The target is a bacterial protein containing a DinB-like domain. Its binding site is mostly helical, with an aromatic patch beside a cluster of histidines.

Target sequence: MLQRPGCEEYSPFFTGYICQVPEGDYLSFLHGQLDAVDALFSPITDEQGLYRYEPGKWSLKEILGHMTDTERIMSYRMLRIARGDTTNLPGFDQDVYITNASFDELSMEDLLKDFQAVRQATFSLLQTISEAAWSRKGIANNNEISARAIAYVIAGHAQHHLGVIQQKYNY

Starting minibinder, 80 residues: MSEEMRKLAEAMLKAIELLRENGKISDETYQKLYKISEGIFDDENLPDQIYNKVMKVQDIALKEGVLDEFNKLVKEALAQ

Predicted structure:
Amino acid sequence: MLQRPGCEEYSPFFTGYICQVPEGDYLSFLHGQLDAVDALFSPITDEQGLYRYEPGKWSLKEILGHMTDTERIMSYRMLRIARGDTTNLPGFDQDVYITNASFDELSMEDLLKDFQAVRQATFSLLQTISEAAWSRKGIANNNEISARAIAYVIAGHAQHHLGVIQQKYNY
Amino acid sequence: MSEEMRKLAEAMLKAIELLRENGKISDETYQKLYKISEGIFDDENLPDQIYNKVMKVQDIALKEGVLDEFNKLVKEALAQ
């Protein structure tokens, strides 16, 4: 069971995402979250996926693509830090990624399949990480964080976006 | 906007002001950081939008050689 990271395991810049993860079993939450993403996005048509609640806000397709991109990058960071790599891992500009990915041109089905595949890869990676490795700390975008805290950021970031969709997009 | 996100935004702005007051960044750099920070307290901001602004500020602070001091000032402001 992945225990909640102590506050000393991560830079305060990560608190907003880590706090999105409720108390309880982390792996059960992460599996339930995949089920929630499936339930939310499976009925959304390609036309509905282009919806933005205001001009300049992301479409539902862009949110799903962003969730997938972020998890891929965060799981890469989790891997390196768990393996003891102390290299300062680069950040990324999510607006540049949205601009260049053209998620609106992809089908909702393909975007959801990509999220599912990435989450399955995250599940597999989590199984390879030893208890001792979970507490190892590294540097991501100049911010200190443990491998365990990154696992919580993965779940918290996805949870944040599910909440935004529910509150602002009414889905 | 959550209380946690508001505190982070306030801490960032305080850190930027202190960097200028302490002569650690130029007026030109300060104006660039201020422009990135525009709209950070808008109630409609999503946490990702706030974190993106923070990351852009950190990138400039790194290029200016003041990232460690910026992060320390943010931590100090959050510890209040």
């Amino acid at each position: 069971m992945l225990q909640r990271p102590g506050c000393e395991e991560y830079s305060p810049f990560f608190t907003g995402y880590i706090c999105q993860v409720p108390e309880g079993d982390y792996l059960s939450f992460l599996h339930g979250q995949l089920d929630a993403v499936d339930a939310l996005f499976s009925p959304i048509t390609d036309e509905q996926g282009l919806y933005r609640y205001e001009p300049g806000k992301w479409s539902l397709k862009e949110i799903l693509g962003h969730m997938t991109d972020t998890e891929r990058i965060m799981s890469y960071r989790m891997l390196r830090i768990a393996r003891g790599d102390t290299t300062n891992l680069p950040g990324f500009d999510q607006d540049v990624y949205i601009t260049n990915a053209s998620f609106d041109e992809l089908s909702m089905e393909d975007l959801l399949k990509d999220f599912q595949a990435v989450r399955q890869a995250t599940f597999s990676l989590l199984q390879t990480i030893s208890e001792a490795a979970w507490s190892r700390k590294g540097i991501a975008n100049n911010n200190e964080i443990s491998a365990r805290a990154i696992a919580y950021v993965i779940a918290g970031h996805a949870q944040h976006h599910l909440g935004v969709i529910q509150q602002k997009y009414n889905y | 906007m959550s209380e946690e996100m508001r505190k982070l935004a306030e801490a960032m702005l305080k850190a930027i002001e202190l960097l200028r007051e302490n002569g650690k960044i130029s007026d030109e750099t300060y104006q660039k950081l201020y422009k990135i920070s525009e709209g950070i307290f808008d109630d409609e901001n999503l946490p990702d939008q706030i974190y993106n602004k923070v990351m852009k500020v950190q990138d400039i602070a790194l290029k200016e050689g003041v990232l460690d001091e910026f992060n320390k000032l943010v931590k100090e402001a959050l510890a209040q």

The target's patch comprises Phe13, Phe14 and Tyr17, and its cluster includes His66, His157, His160 and His161. Asn141 to Asn143 add a polar edge. All structures and binding effects here are model predictions, so experiments might show something different. Each mutant is compared with its parent, the best design so far.

## Mutant 1: D48L, N52M

Q: Could D48L and N52M, both in helix 3, give the binder a tighter hold on the target?

A: No, the predicted hold is looser. The parent's Asp48 hydrogen-bonds to target Tyr17, His66, His157 and His161, which a leucine side chain cannot do. That may explain the loss, but the mutant cannot be placed reliably on the target, and N52M may contribute. The parent stays.

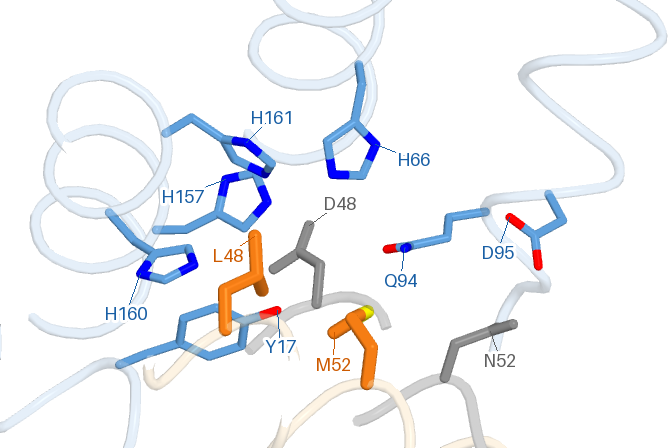
D48L and N52M near target Tyr17, His66, Gln94 and His161, with old side chains gray, new ones orange and target residues blue. In every panel, a dashed line is a polar contact in that particular model; a bond that most other predictions lack is treated as absent in the text.

## Mutant 2: P47L

Q: Would P47L, in helix 3, help or hurt the interaction with the target?

A: It is predicted to help greatly. Binder Pro47 rests only against target His160, whereas leucine also reaches Gly16, Tyr17 and Gln20. The longer nonpolar side chain probably fills space that proline leaves empty. Binder Glu4 also gains contact with target Thr15. This mutant becomes the parent.

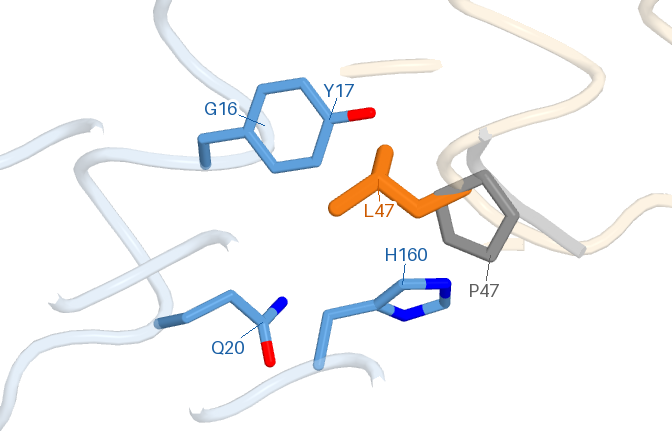
P47L with target Gly16, Tyr17, Gln20 and His160.

## Mutant 3: Q58A

Q: What do you predict Q58A, in helix 3, does to target engagement?

A: Expect much weaker engagement. Binder Gln58 lies against target Phe13 and hydrogen-bonds to Asn143. Alanine loses the bond and hardly reaches the ring, and a new contact between binder Leu62 and target Asn142 apparently cannot compensate. The change is dropped.

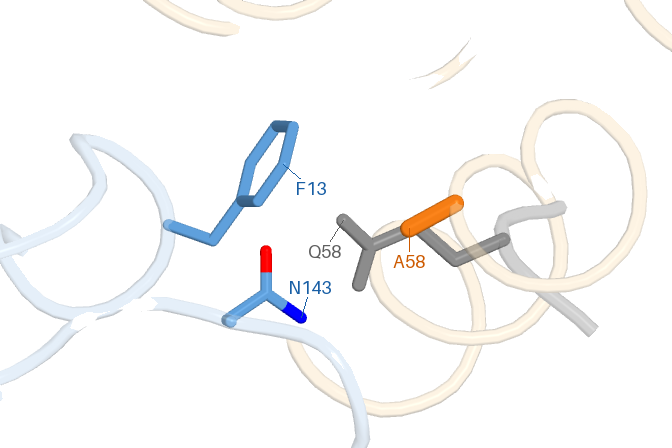
Q58A with target Phe13 and Asn143.

## Mutant 4: D48N, L78T

Q: Could D48N, with L78T in helix 4, tighten the hold?

A: No, the modelled hold is far looser. Binder Asn48 bonds to target Gln94 and, through its backbone, to Tyr17, but the histidine bonds vanish. Binder Thr78 still touches target Pro12. Losing the carboxylate is the likelier cause, though the changes are not tested separately. Neither is kept.

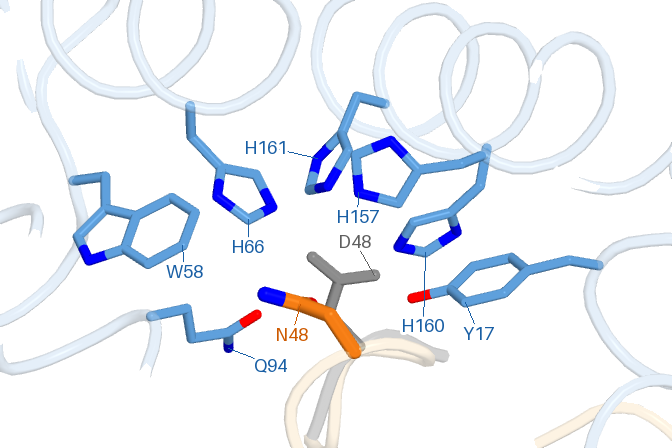
D48N with target Tyr17, His66, Gln94, His157 and His161.

## Mutant 5: Y51F, N71H

Q: Would Y51F in helix 3 and N71H in helix 4 help or hurt?

A: Together they are predicted to help. The parent's Tyr51 sits against target Phe14 and Tyr17, and phenylalanine adds Phe13. Binder His71, like the asparagine before it, only grazes the target. A ring without a hydroxyl may suit the aromatic patch better, but the credit belongs to the pair. Both carry forward.

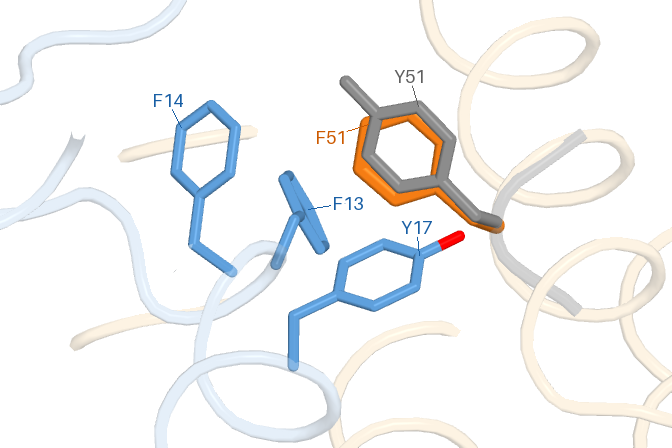
Y51F with target Phe13, Phe14 and Tyr17.

## Mutant 6: D48Q

Q: What consequence would D48Q have for target engagement?

A: Predicted engagement is much weaker. Binder Asp48 bonds to target Tyr17, His66 and His161, while glutamine merely leans on Trp58 and Gln94. Packing is also lost elsewhere. A longer, neutral side chain seems a poor partner for the histidines. The parent stays.

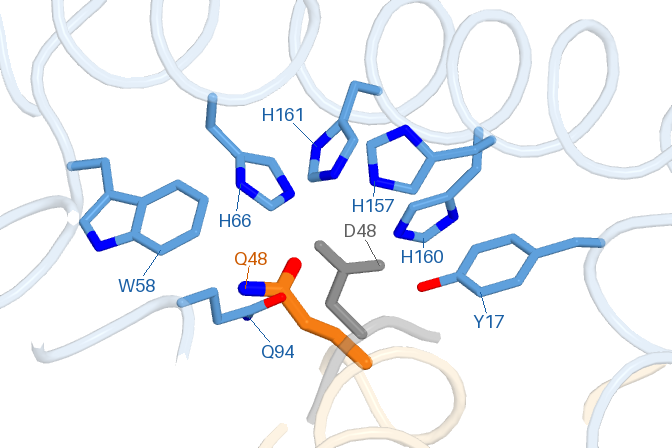
D48Q with target Tyr17, Trp58, His66, Gln94 and His161.

## Mutant 7: L47P

Q: Could L47P, which restores the original proline, give a tighter hold?

A: No, the computed hold is far looser. Binder Pro47 touches target Tyr17 and His160 but gives up Gly16 and Gln20. This mirrors mutant 2 and supports the idea that leucine's reach matters. Leucine is retained.

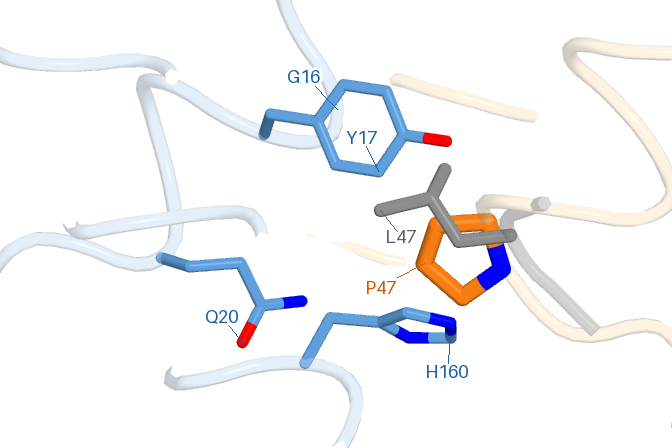
L47P with target Gly16, Tyr17, Gln20 and His160.

## Mutant 8: L47F, D48E, K75E

Q: Would L47F and D48E, with K75E in helix 4, help or hurt?

A: The set is predicted to hurt badly. Binder Phe47 loses target Gly16. Binder Glu48 bonds to target histidines but no longer to Tyr17, and binder position 75 has no lasting contact either way. The larger side chains at 47 and 48 may fit poorly, although no single change can be blamed. All are dropped.

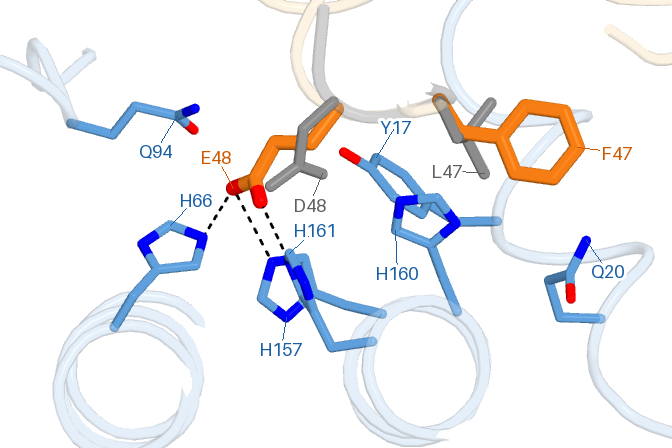
L47F and D48E with target Tyr17, Gln20, His66, His157, His160 and His161.

## Mutant 9: D48Q, V54Y

Q: How should D48Q and V54Y, both in helix 3, affect engagement?

A: Expect much weaker engagement. The parent's Val54 touches target Phe13, but the mutant has no dependable bound arrangement to compare. D48Q is already costly alone, so this says little about tyrosine. The parent stays.

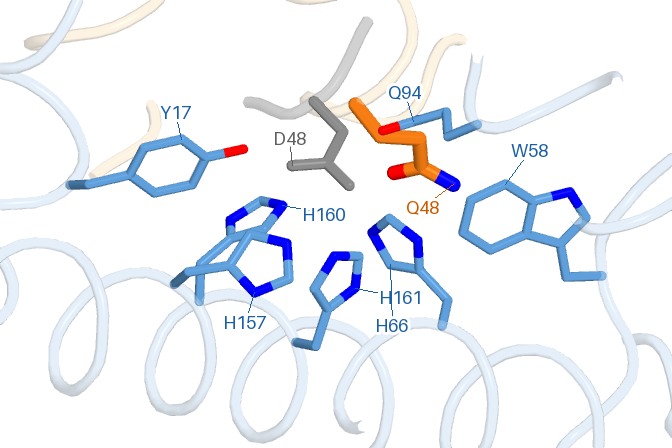
D48Q with target Tyr17, His66, His157 and His161.

## Mutant 10: L47S, Q58M

Q: Could L47S and Q58M tighten the binder's hold?

A: No, the predicted hold is much looser. Binder Ser47 gains a backbone hydrogen bond to target His160 but loses Gly16 and Gln20. Binder Met58 touches target Phe13 and Asn143 without glutamine's hydrogen bond. Either loss could matter, and neither change is kept.

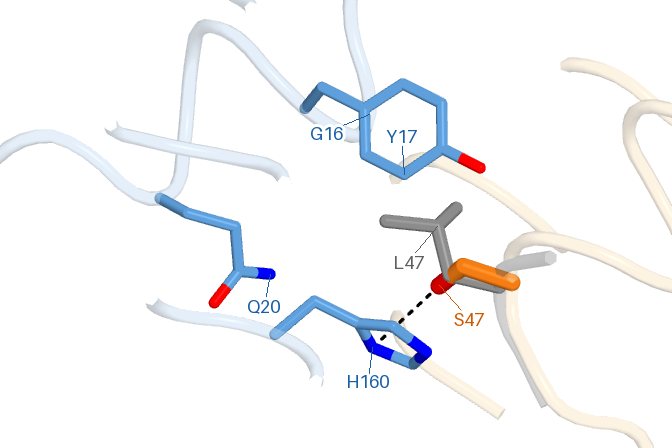
L47S with target Gly16, Tyr17, Gln20 and His160.

## Mutant 11: L46D

Q: Would L46D, in the loop before helix 3, help or hurt?

A: It is predicted to help. Binder Leu46 rests on target Val164, while aspartate only brushes His160, so direct contacts do not explain the gain. A negative charge might suit the neighbourhood of target Lys168, or stabilize the start of the binder's helix. This mutant becomes the parent.

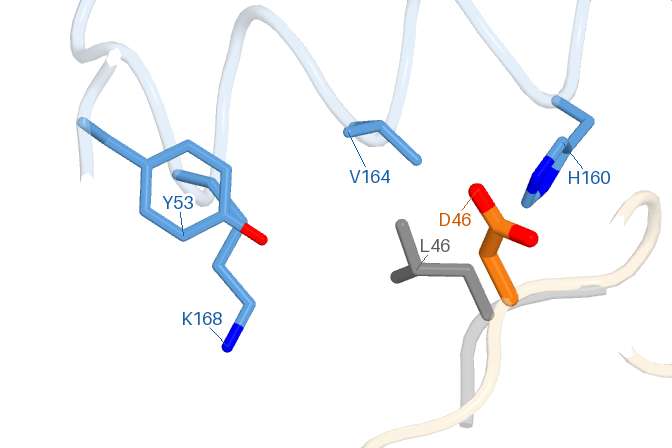
L46D with target Tyr53, His160, Val164 and Lys168.

## Mutant 12: L47V

Q: What do you predict L47V does to engagement?

A: Expect weaker engagement. Binder Val47 keeps target Gly16, Tyr17 and His160, but loses Gln20 and the backbone bond to His160. Valine is nonpolar like leucine, yet appears too short for this space. The change is dropped.

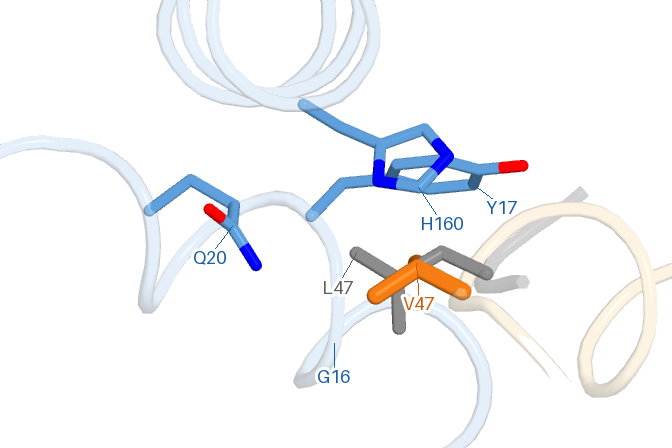
L47V with target Gly16, Tyr17, Gln20 and His160.

## Mutant 13: K35G, V54S

Q: Could K35G in helix 2 and V54S in helix 3 give a tighter hold?

A: Yes, the modelled hold is tighter. Binder position 35 has no stable target contact before or after, and Ser54 touches target Phe13 as valine does. Binder Gln58 even loses a bond to the backbone of target Asn141, so the contacts leave the gain unexplained. Both changes carry forward.

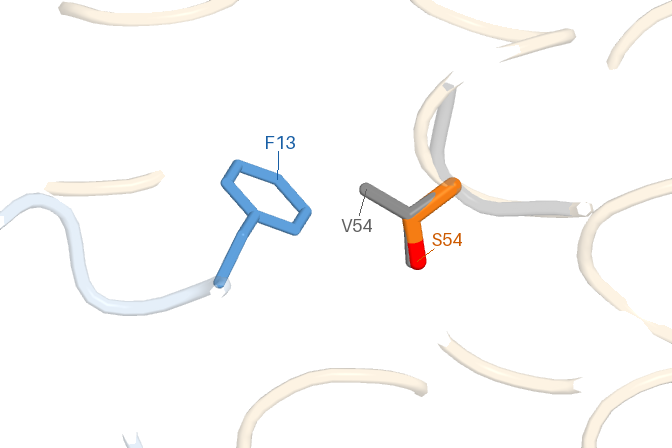
V54S with target Phe13.

## Mutant 14: E21Q

Q: Would E21Q, in helix 1, help or hurt?

A: Neither, really: the predicted interaction is about the same. Neither side chain at binder position 21 stays in touch with the target, which probably explains why removing the charge matters little. The parent stays.

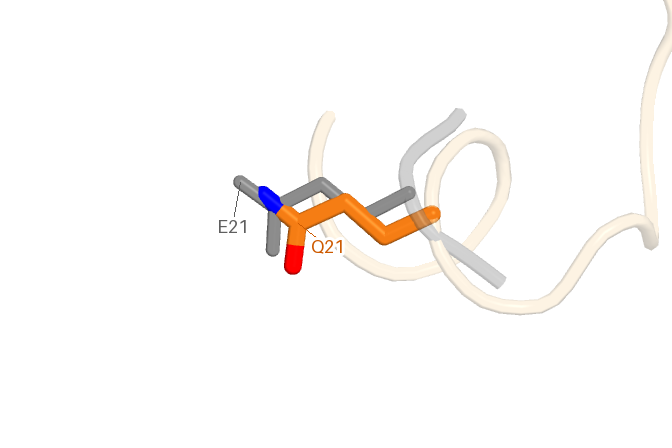
E21Q, with no target residue close enough to draw.

## Mutant 15: E38L, Q49A, I50Q

Q: How should E38L in helix 2, with Q49A and I50Q in helix 3, affect engagement?

A: Expect stronger engagement. None of these binder positions contacts the target consistently, before or after, although binder Glu4 gains contact with target Cys19. The effect may be indirect, through how the binder's helices settle, and cannot be assigned to one change. All carry forward.

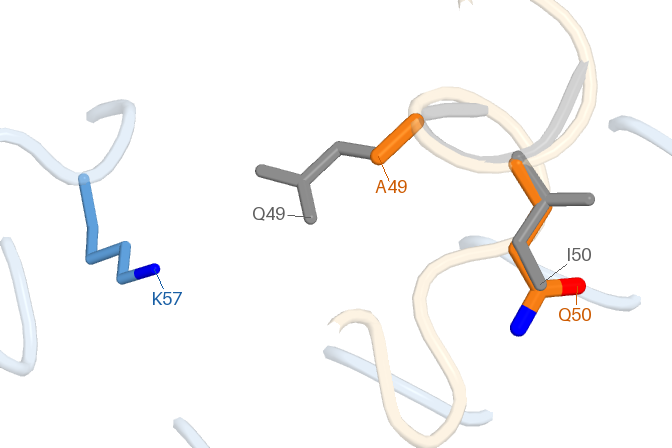
Q49A and I50Q with target Lys57.

## Mutant 16: D48L, N52S

Q: Could D48L and N52S tighten the hold?

A: No, the computed hold is looser. Binder Leu48 lies against target Trp58 and Gln94, without aspartate's bonds to Tyr17 and the histidines. Binder Phe51 also loses target Phe13 and Phe14. A new bond from binder Ser52 to target Gln94 seems too little compensation. Neither change is kept.

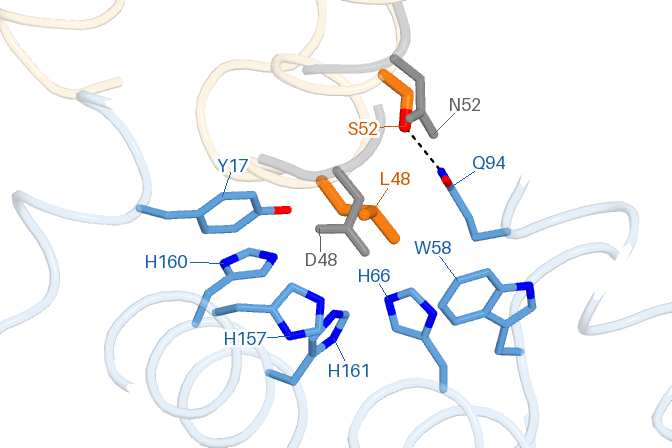
D48L and N52S with target Tyr17, Trp58, His66, Gln94 and His161.

## Mutant 17: Q58E

Q: Would Q58E help or hurt the interaction?

A: It is predicted to hurt greatly. Binder Glu58 still touches target Phe13 and bonds to Asn143, while binder Val74 loses its contact with that ring. These differences hardly explain so large a loss. Placing a charge beside an aromatic surface may be costly, since it must shed water. The parent stays.

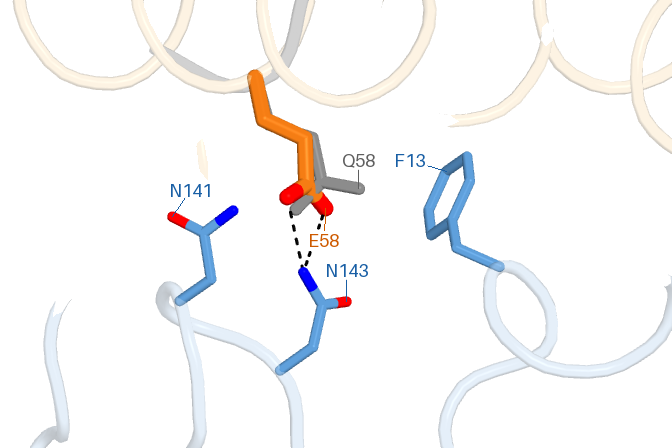
Q58E with target Phe13, Asn141 and Asn143.

## What this target wants

The best design is mutant 15, predicted to bind far better than the start. It carries K35G, E38L, L46D, P47L, Q49A, I50Q, Y51F, V54S and N71H.

Final sequence: MSEEMRKLAEAMLKAIELLRENGKISDETYQKLYGISLGIFDDENDLDAQFNKSMKVQDIALKEGVLDEFHKLVKEALAQ

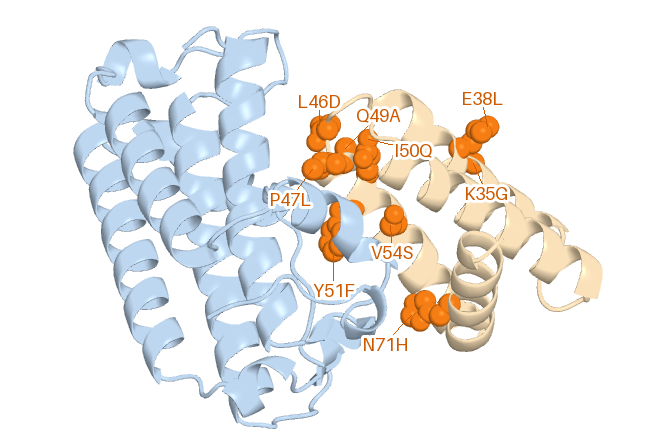
The final complex, with the target pale blue, the binder pale orange and side chains that differ from the start as orange spheres.

The predictions favor an interface carried by binder helix 3. At position 47 they favor leucine, which spans target Gly16, Tyr17, Gln20 and His160. At 48 they favor aspartate, whose short carboxylate bonds to both target Tyr17 and the histidines. At 58 they favor glutamine, a neutral amide that lies on target Phe13 and bonds to Asn143.

Around these anchors, the favored design surrounds target Phe13 with mostly nonpolar binder residues, including Leu8, Met12, Phe51, Met55, Phe70 and Val74. Aspartate is preferred to leucine at binder position 46, while Phe51, Ser54 and the other retained changes are supported only in combination.

The predictions argue against shortening binder Leu47, truncating or charging Gln58, and replacing Asp48. Every mutant lacking that aspartate fares worse, even those with its close relatives asparagine and glutamate, though both come alongside other changes.